The target is a phosphopantetheine-binding protein from Actinomycetes.

Target sequence: MNAPPSTSEDRQLTVDALRRAVPGLVPEDLDDLADADPLRERLELDSLDFLAFAETLAATARVRIDETDYPDLATLGSCVAFLHRRRASTP

Starting nanobody, with residues numbered sequentially along the chain: QVQLQESGGGLVQAGGSLRLSCAASGNIFSFGAMGWYRQAPGKEREFVAGILGSITMYADSVKGRFTISRDNAKNTVYLQMNSLKPEDTAVYYCAAIDLKRQSRYWGQGTQVTVSS

Folding the sequences together gives this model.
Amino acid sequence: MNAPPSTSEDRQLTVDALRRAVPGLVPEDLDDLADADPLRERLELDSLDFLAFAETLAATARVRIDETDYPDLATLGSCVAFLHRRRASTP
Amino acid sequence: QVQLQESGGGLVQAGGSLRLSCAASGNIFSFGAMGWYRQAPGKEREFVAGILGSITMYADSVKGRFTISRDNAKNTVYLQMNSLKPEDTAVYYCAAIDLKRQSRYWGQGTQVTVSS
Repeated sequence: MNAPPSTSEDRQLTVDALRRAVPGLVPEDLDDLADADPLRERLELDSLDFLAFAETLAATARVRIDETDYPDLATLGSCVAFLHRRRASTP
Repeated sequence: QVQLQESGGGLVQAGGSLRLSCAASGNIFSFGAMGWYRQAPGKEREFVAGILGSITMYADSVKGRFTISRDNAKNTVYLQMNSLKPEDTAVYYCAAIDLKRQSRYWGQGTQVTVSS
């Protein structure tokens, strides 16, 4: 087994999931994104955009995401923390 | 091109049920997100329910009353609406996100009217 994933890997997974799942995002939207920015408001995601993002993130990071986890996916920083917990504790 | 066609709307008494269908024509892959929005007169369009794979999401105002489901063989998504209230009166729109093409599609809408 490899070492636990790094936070930079978790960040890349989150940004990639946003780019893949949300139609109309341009690189500038993602480049200017600060860790504390509220993703849904900052990127103007509606609920279907968010669902697509969450499922894309779950698939690519190989973690389970339920509706009860969605409050943890509010910012780029919280997504990284969420992934760190879920990928570090998963066998 | 993807086209979405809603059906199943109509007039129903409060407390009643309706089932909306949204059939997708064209190549929407089974891993695409699909869902329902609604717009009442004088109000902004609001999210109702969405589904992607086995993952579902609901607006708080419809939880416990509405159920979204999907039949991948028919490329169709359903919205089962139970315990309908006059506040549910709106035009209901189907929406889909095609993850491969990174594009979003809308249906033309179907009217749901709930009389008291």

All structures and binding effects described here are computed predictions, and none is an experimental measurement.

## I97N

As long as I97N is included, the binder is predicted to outbind the starting design. In CDR3, I97 lies against target P23, L48 and D49, which puts a hydrocarbon side chain beside a carboxylate. Asparagine keeps the contacts with P23 and L48 and hydrogen-bonds to D49. An amide plausibly suits this partly polar spot, at least in this sequence context. The variant becomes the template, the design on which further swaps are made and against which they are compared.

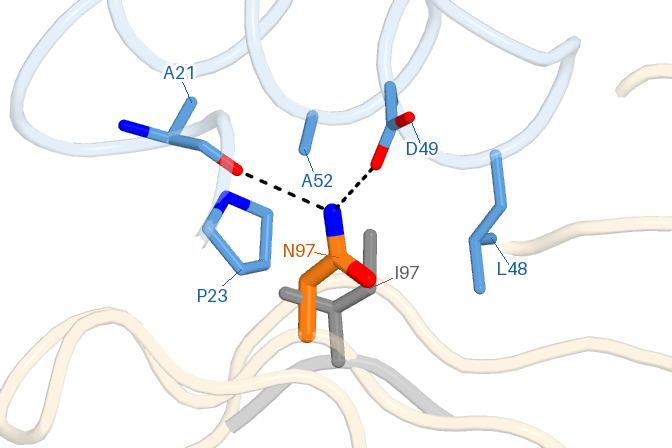
Binder swap I97N near target P23, L48 and D49, with the old side chain in gray, the new one in orange and target residues in blue. These views use one predicted model apiece and draw its polar contacts as dashes; the text goes by what most predictions agree on, which may be fewer bonds.

## G50I and Q102W

For the binder in complex with the target, G50I with Q102W is predicted to reduce affinity sharply. In the template, G50 of CDR2 just grazes target L48 and L51, while Q102 of CDR3 hydrogen-bonds to the backbone of target R19. The variant cannot be placed reliably on the target, so there are no new contacts to interpret. Both swaps add bulk, and this pair alone cannot show which is responsible. Neither is kept.

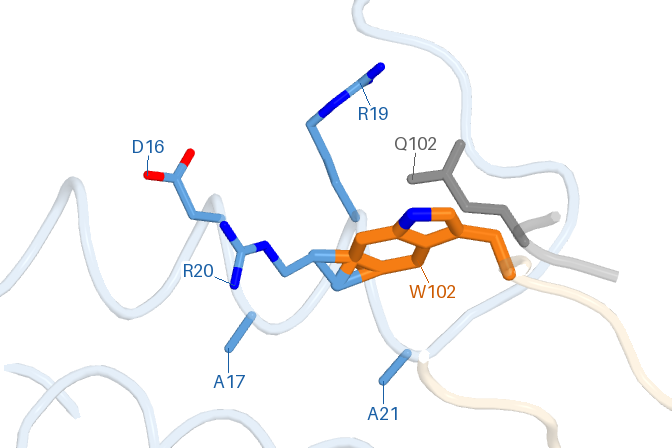
Binder swap Q102W with target R19, R20 and A21.

## G50N

Swapping in G50N is expected to leave the nanobody a far weaker binder. Again, no dependable binding geometry emerges. The light contact between glycine and target L48 and L51 might look like room to fill, but it could equally mean that these helical leucines come too close to admit a side chain. An amide is also a poor chemical match for them. The template keeps G50.

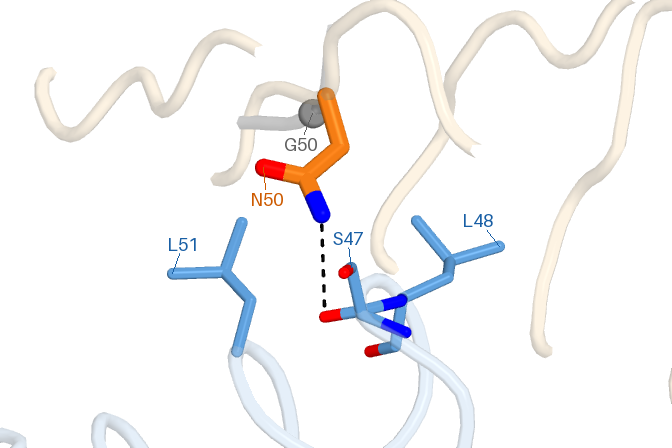
Binder swap G50N with target S47, L48 and L51.

## G50I

In silico, affinity falls far below the template's with G50I alone, and the swap is dropped. The position of the binder on the target is once more uncertain. Isoleucine should suit target L48 and L51 chemically, so its sharing asparagine's fate points to limited space, or to a backbone shape that needs glycine. G50I is enough to account for the earlier loss with Q102W, whose own effect remains unknown.

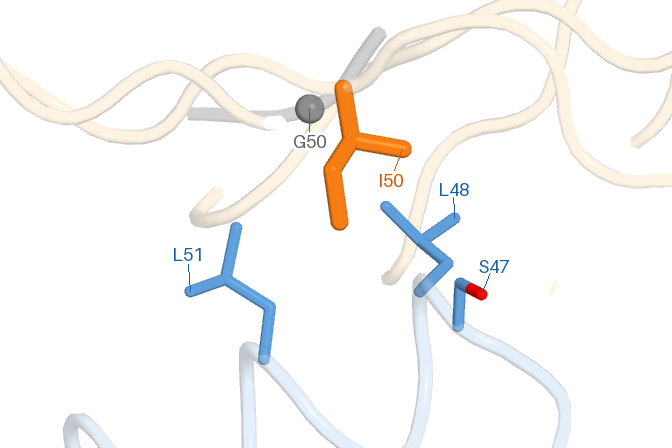
Binder swap G50I with target S47, L48 and L51.

## I51D and L99Q

With I51D and L99Q included, the binder is predicted to track the template closely. I51 in CDR2 only brushes target L51, and aspartate makes no lasting contact. In CDR3, position 99 trades leucine's contact with target A21 for glutamine's with neighboring R20. Elsewhere, binder F47 meets target L51 as binder I55 leaves it, and binder S54 gains a hydrogen bond to target E55. The changes may be individually small or may offset each other. The template is unchanged.

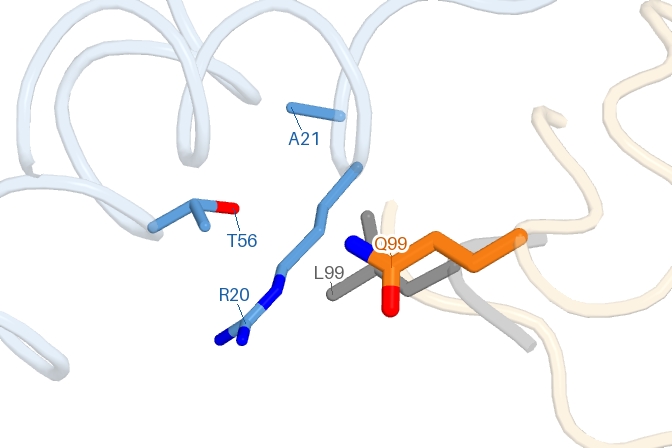
Binder swap L99Q with target R20, A21 and T56.

## I55L and Q102N

In the modelled complex, I55L with Q102N is an affinity-enhancing change. I55 in CDR2 rests on target L51 and E55, and leucine, which branches farther from the backbone, also reaches A54 on that helix. In CDR3, the shorter N102 gives up the hydrogen bond to the backbone of target R19, instead lying against P23 and bonding to the backbone of G24 in the adjoining loop. The backbone of binder T56 also gains a hydrogen bond to target Y70. Either site could supply the improvement, and both swaps enter the template.

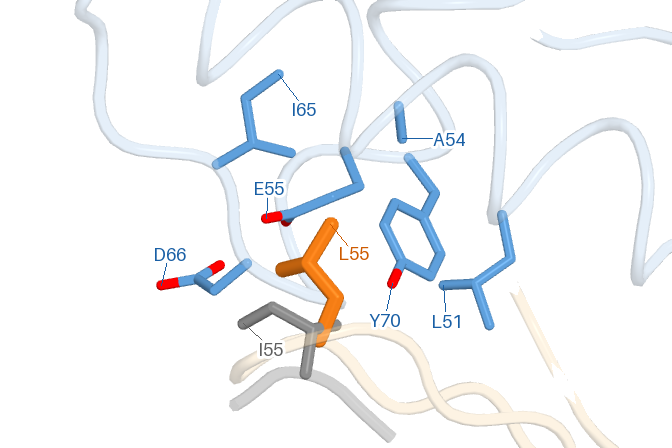
Binder swap I55L with target L51, A54, E55 and Y70.

## A95Y

Swapping in A95Y is predicted to weaken binding. A95, at the base of CDR3, makes only marginal contact with target L48. Tyrosine presses against that leucine, as does binder F47 in this variant. However, framework Y37 loses its close contact with target D46 and its hydrogen bond to the L48 backbone, and binder R104 comes away from L48. The ring seems to crowd a site that already fits, so alanine stays.

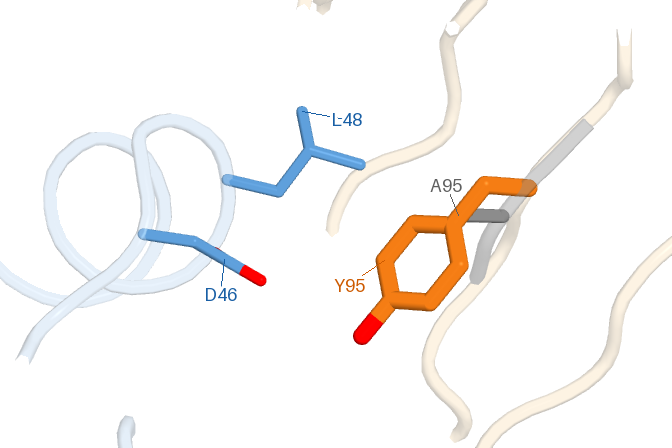
Binder swap A95Y with target D46 and L48.

## G35V and L52M

Computed affinity declines steeply with G35V and L52M together. At the CDR1 position, valine turns glycine's faint contact with target L48 into a firm one. In CDR2, methionine touches the same target residues as leucine: L51, A52 and E55. Binder L99 gains contact with target A52, but binder Y37 loses its side-chain contacts with D46 and L48 and its bond to the L48 backbone. The resemblance to A95Y makes crowding by valine a suspect, though the pair does not separate the swaps. This variant is set aside.

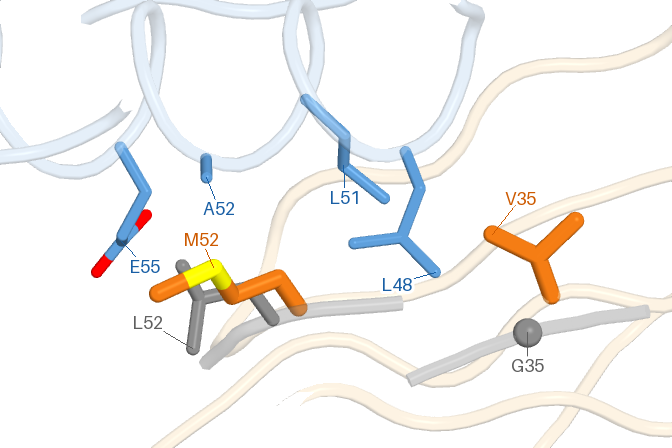
Binder swaps G35V and L52M with target L48, L51, A52 and E55.

## S103Y

With S103Y included, predicted binding stays level with the template. S103 in CDR3 sits at the fringe of target P23, and tyrosine gets no more involved. Aromatic rings can stack well on proline, but this position apparently does not present the ring for it. The swap is not carried forward.

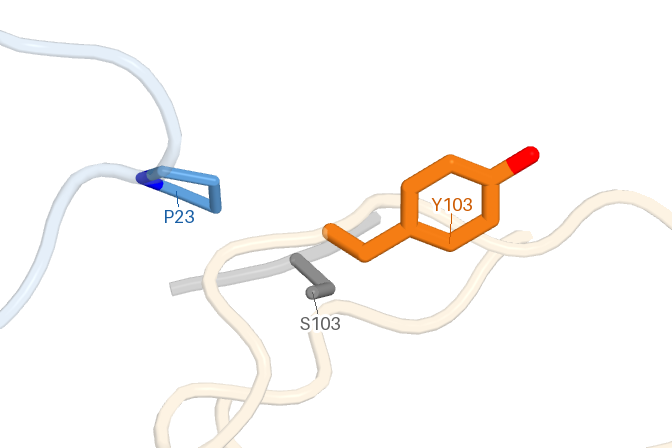
Binder swap S103Y with target P23.

## L52M

For the binder in complex with the target, L52M alone is predicted to enhance affinity, and it joins the template. Binder L52 contacts target L51, A52 and E55, whereas methionine keeps only the last two. The flexible, unbranched chain may settle more comfortably against the helix, but the contacts themselves do not explain the gain. The result does indicate that G35V, alone or through its combination with methionine, causes the large loss seen with the pair.

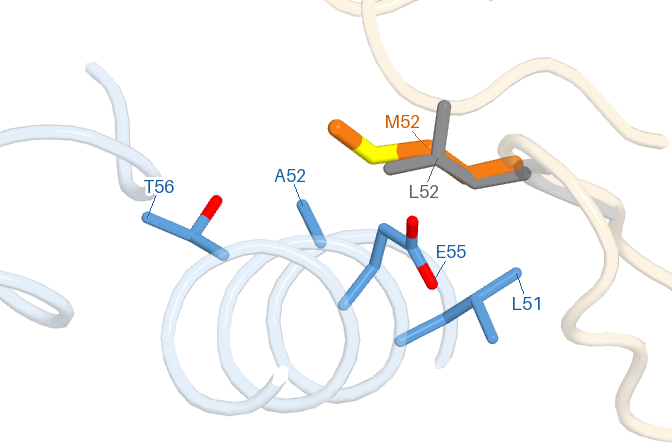
Binder swap L52M with target L51, A52, E55 and T56.

## L55S and R104G

Swapping in L55S and R104G is expected to give a much weaker binder. In this template, L55 covers target L51, A54, E55 and I65, and serine replaces all of that with a hydrogen bond to E55. R104 in CDR3 forms salt bridges with target D46 and D49 and lies against L48, none of which glycine can do. Binder T56 also loses its backbone bond to target Y70, and binder N97 leaves P23. New contacts from binder A33, F47 and M52 to the target's leucines evidently do not compensate. Lost nonpolar surface and lost charge pairing are both credible causes, and neither swap is kept.

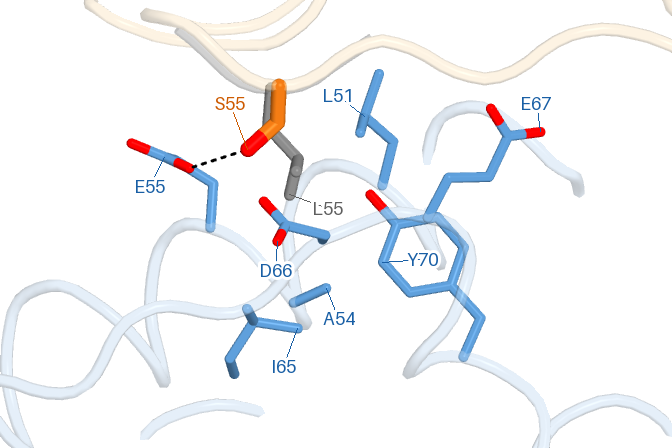
Binder swap L55S with target L51, A54, E55 and I65.

## N102Q

In silico, N102Q has affinity on par with the template. Returning to glutamine gives up the contact with target P23 and the hydrogen bond to the G24 backbone, leaving only glancing contacts between R19 and G24. Those asparagine interactions therefore seem to be worth little. This suggests that I55L supplies most of the earlier paired gain, although the template has since acquired M52. N102 remains.

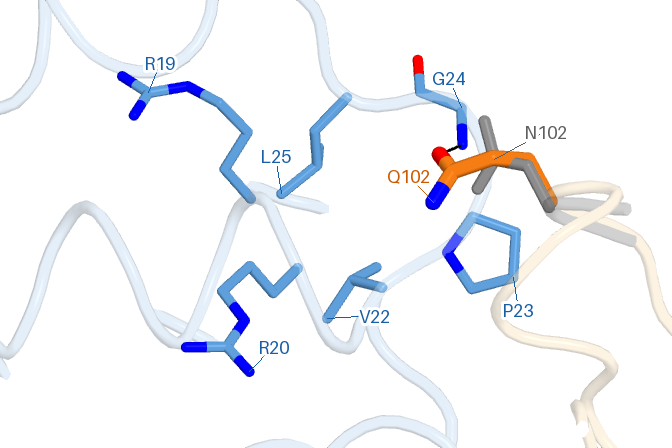
Binder swap N102Q with target R19, R20, V22, P23 and G24.

## A33W

As long as A33W is included, the binder is predicted to underperform the template by a wide margin. A33 in CDR1 fits against target L48 and A52. Tryptophan still contacts L48 and hydrogen-bonds to its backbone, but binder Y37 loses its own bond to that backbone. Binder L55 separates from target L51 and binder N97 from P23, while binder F47 and M52 pick up L48 and L51, respectively. The indole probably forces the surfaces to shift, another sign that space around L48 is tight. A33 is retained.

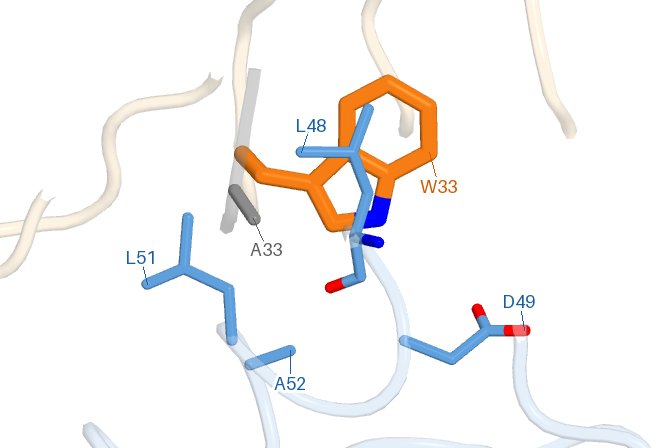
Binder swap A33W with target L48, D49, L51 and A52.

## R104K

In the modelled complex, R104K is an affinity-neutral change. Lysine preserves the salt bridges to target D46 and D49 while losing arginine's contact with L48, which suggests that the charge matters more than the shape of the group carrying it. Among other small shifts, binder N97 takes over from Y37 in bonding to the backbone of target L48. Losing that Y37 bond is thus not necessarily costly by itself. The template keeps arginine.

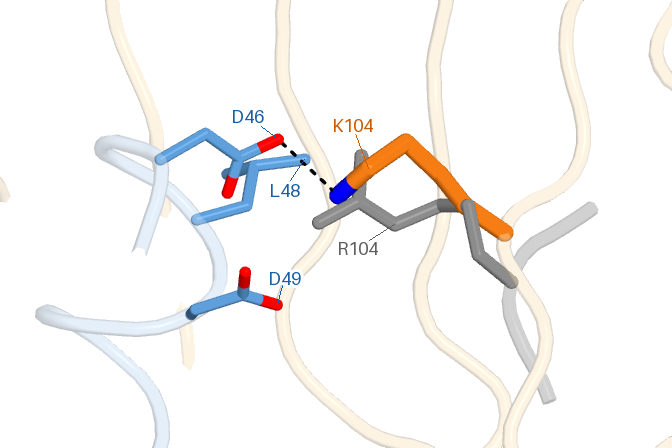
Binder swap R104K with target D46, L48 and D49.

## N97I

Swapping in N97I is predicted to leave an equally good binder. Isoleucine gives up the hydrogen bond to target D49 but contacts L48 as well as P23, and binder N102 loses its bond to the G24 backbone. Asparagine's earlier advantage thus appears to depend on context, with nonpolar contact now able to stand in for the polar one. N97 stays in the template.

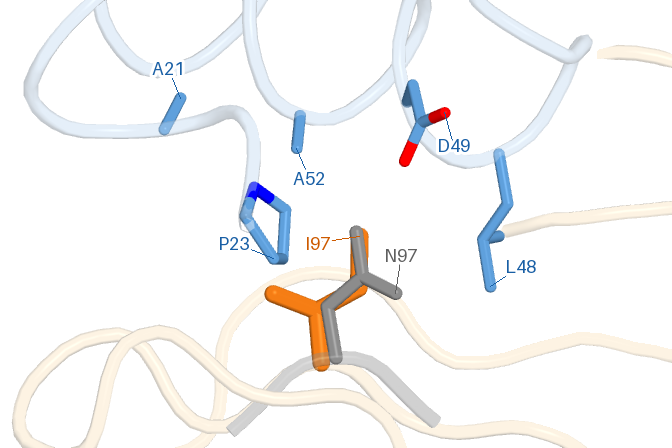
Binder swap N97I with target P23, L48 and D49.

## L55K and S103R

Computed affinity improves over the template with L55K and S103R, and both are carried forward. K55 gives up leucine's contacts with target L51, A54 and I65, keeps E55, and forms a salt bridge with D66 in a target loop. Binder M52 and M57 now cover target L51, and binder N97 bonds to the backbone of A21. Binder T56 loses its bond to target Y70, M57 leaves F50, and N102 leaves P23. R103, like serine, only skims P23. The new salt bridge is the most visible explanation, but both swaps add positive charge opposite an acidic target, so neither can take sole credit.

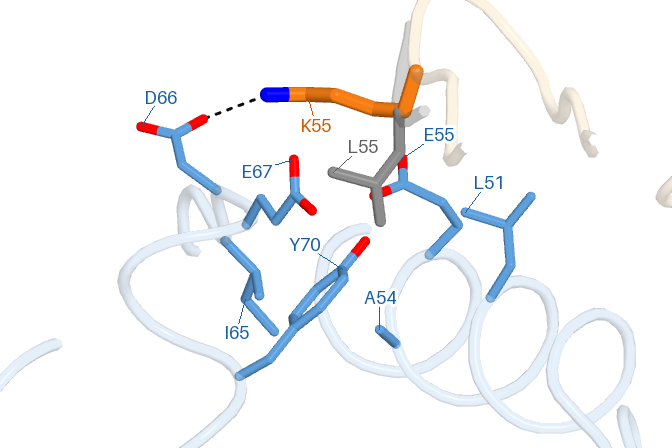
Binder swap L55K with target L51, E55, I65 and D66.

## M52A and K55L

With M52A and K55L included, the binder is expected to match the template closely. Alanine at binder position 52 still touches target L51 and E55 but loses target A52. L55 exchanges the salt bridge for broad contact with target L51, A54, E55, I65 and D66. Binder T56 regains its backbone bond to Y70 and M57 returns to F50, while binder Y37 and R104 loosen from D46 and P23, respectively. Neither methionine nor the salt bridge appears indispensable, though the swaps may compensate for each other. The template stands.

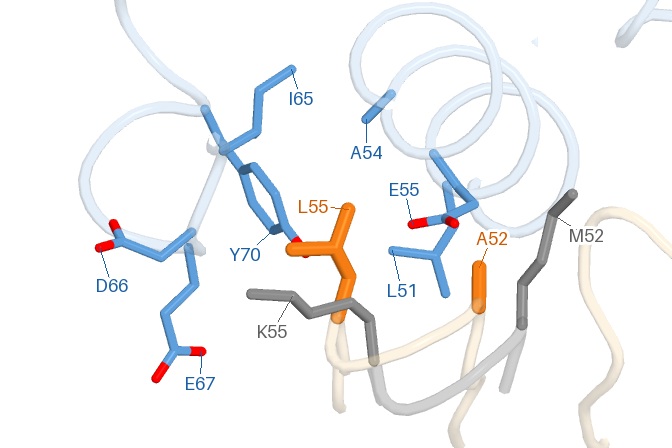
Binder swaps M52A and K55L with target L51, A54, E55, I65 and D66.

## What the predictions favor

The best design overall is the variant that introduces L55K and S103R. It is predicted to bind far better than the starting nanobody, with a confidently modelled interface.

Final sequence: QVQLQESGGGLVQAGGSLRLSCAASGNIFSFGAMGWYRQAPGKEREFVAGIMGSKTMYADSVKGRFTISRDNAKNTVYLQMNSLKPEDTAVYYCAANDLKRNRRYWGQGTQVTVSS

It differs from the start by L52M, I55K, I97N, Q102N and S103R.

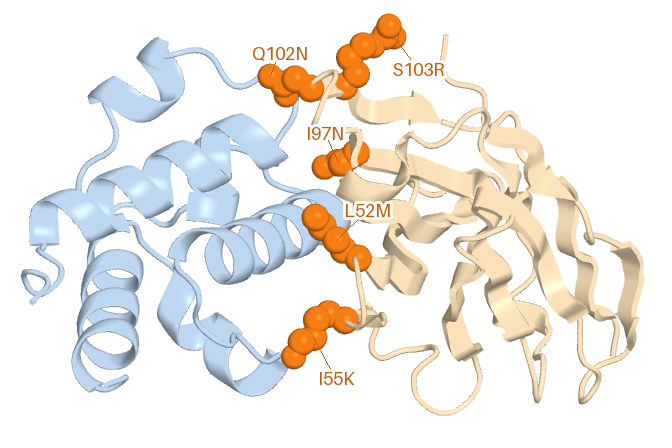
The final complex, with the target in pale blue, the binder in pale orange and side chains that differ from the start as orange spheres.

The predictions favor a close fit around target L48. Binder A33, Y37, N97 and R104 contact it, with Y37 also hydrogen-bonding to its backbone and to target D46. The small residues A33, G35, G50 and A95 are best left small, since every variant that enlarges one of them is predicted to bind worse, even when it adds a contact.

The target's acidic residues favor basic partners. Arginine or lysine at binder position 104 pairs with D46 and D49, and framework K63 pairs with E67, although K63 is never varied. Position 55 suits a long side chain, either lysine reaching target D66 or leucine spreading across L51, A54 and I65. Shortening positions 55 and 104 together is a change to avoid.

Nonpolar side chains cover much of the remaining surface. Binder M52, preferred to leucine in a direct comparison, lies along target L51, A52 and E55. Binder M57 meets target S47, L51 and Y70, and framework F47 also rests on S47. Position 97 accepts asparagine or isoleucine, with a context-dependent edge for asparagine. Positions 99, 102 and 103 look more tolerant, and the predictions favor exploring there over adding bulk around target L48.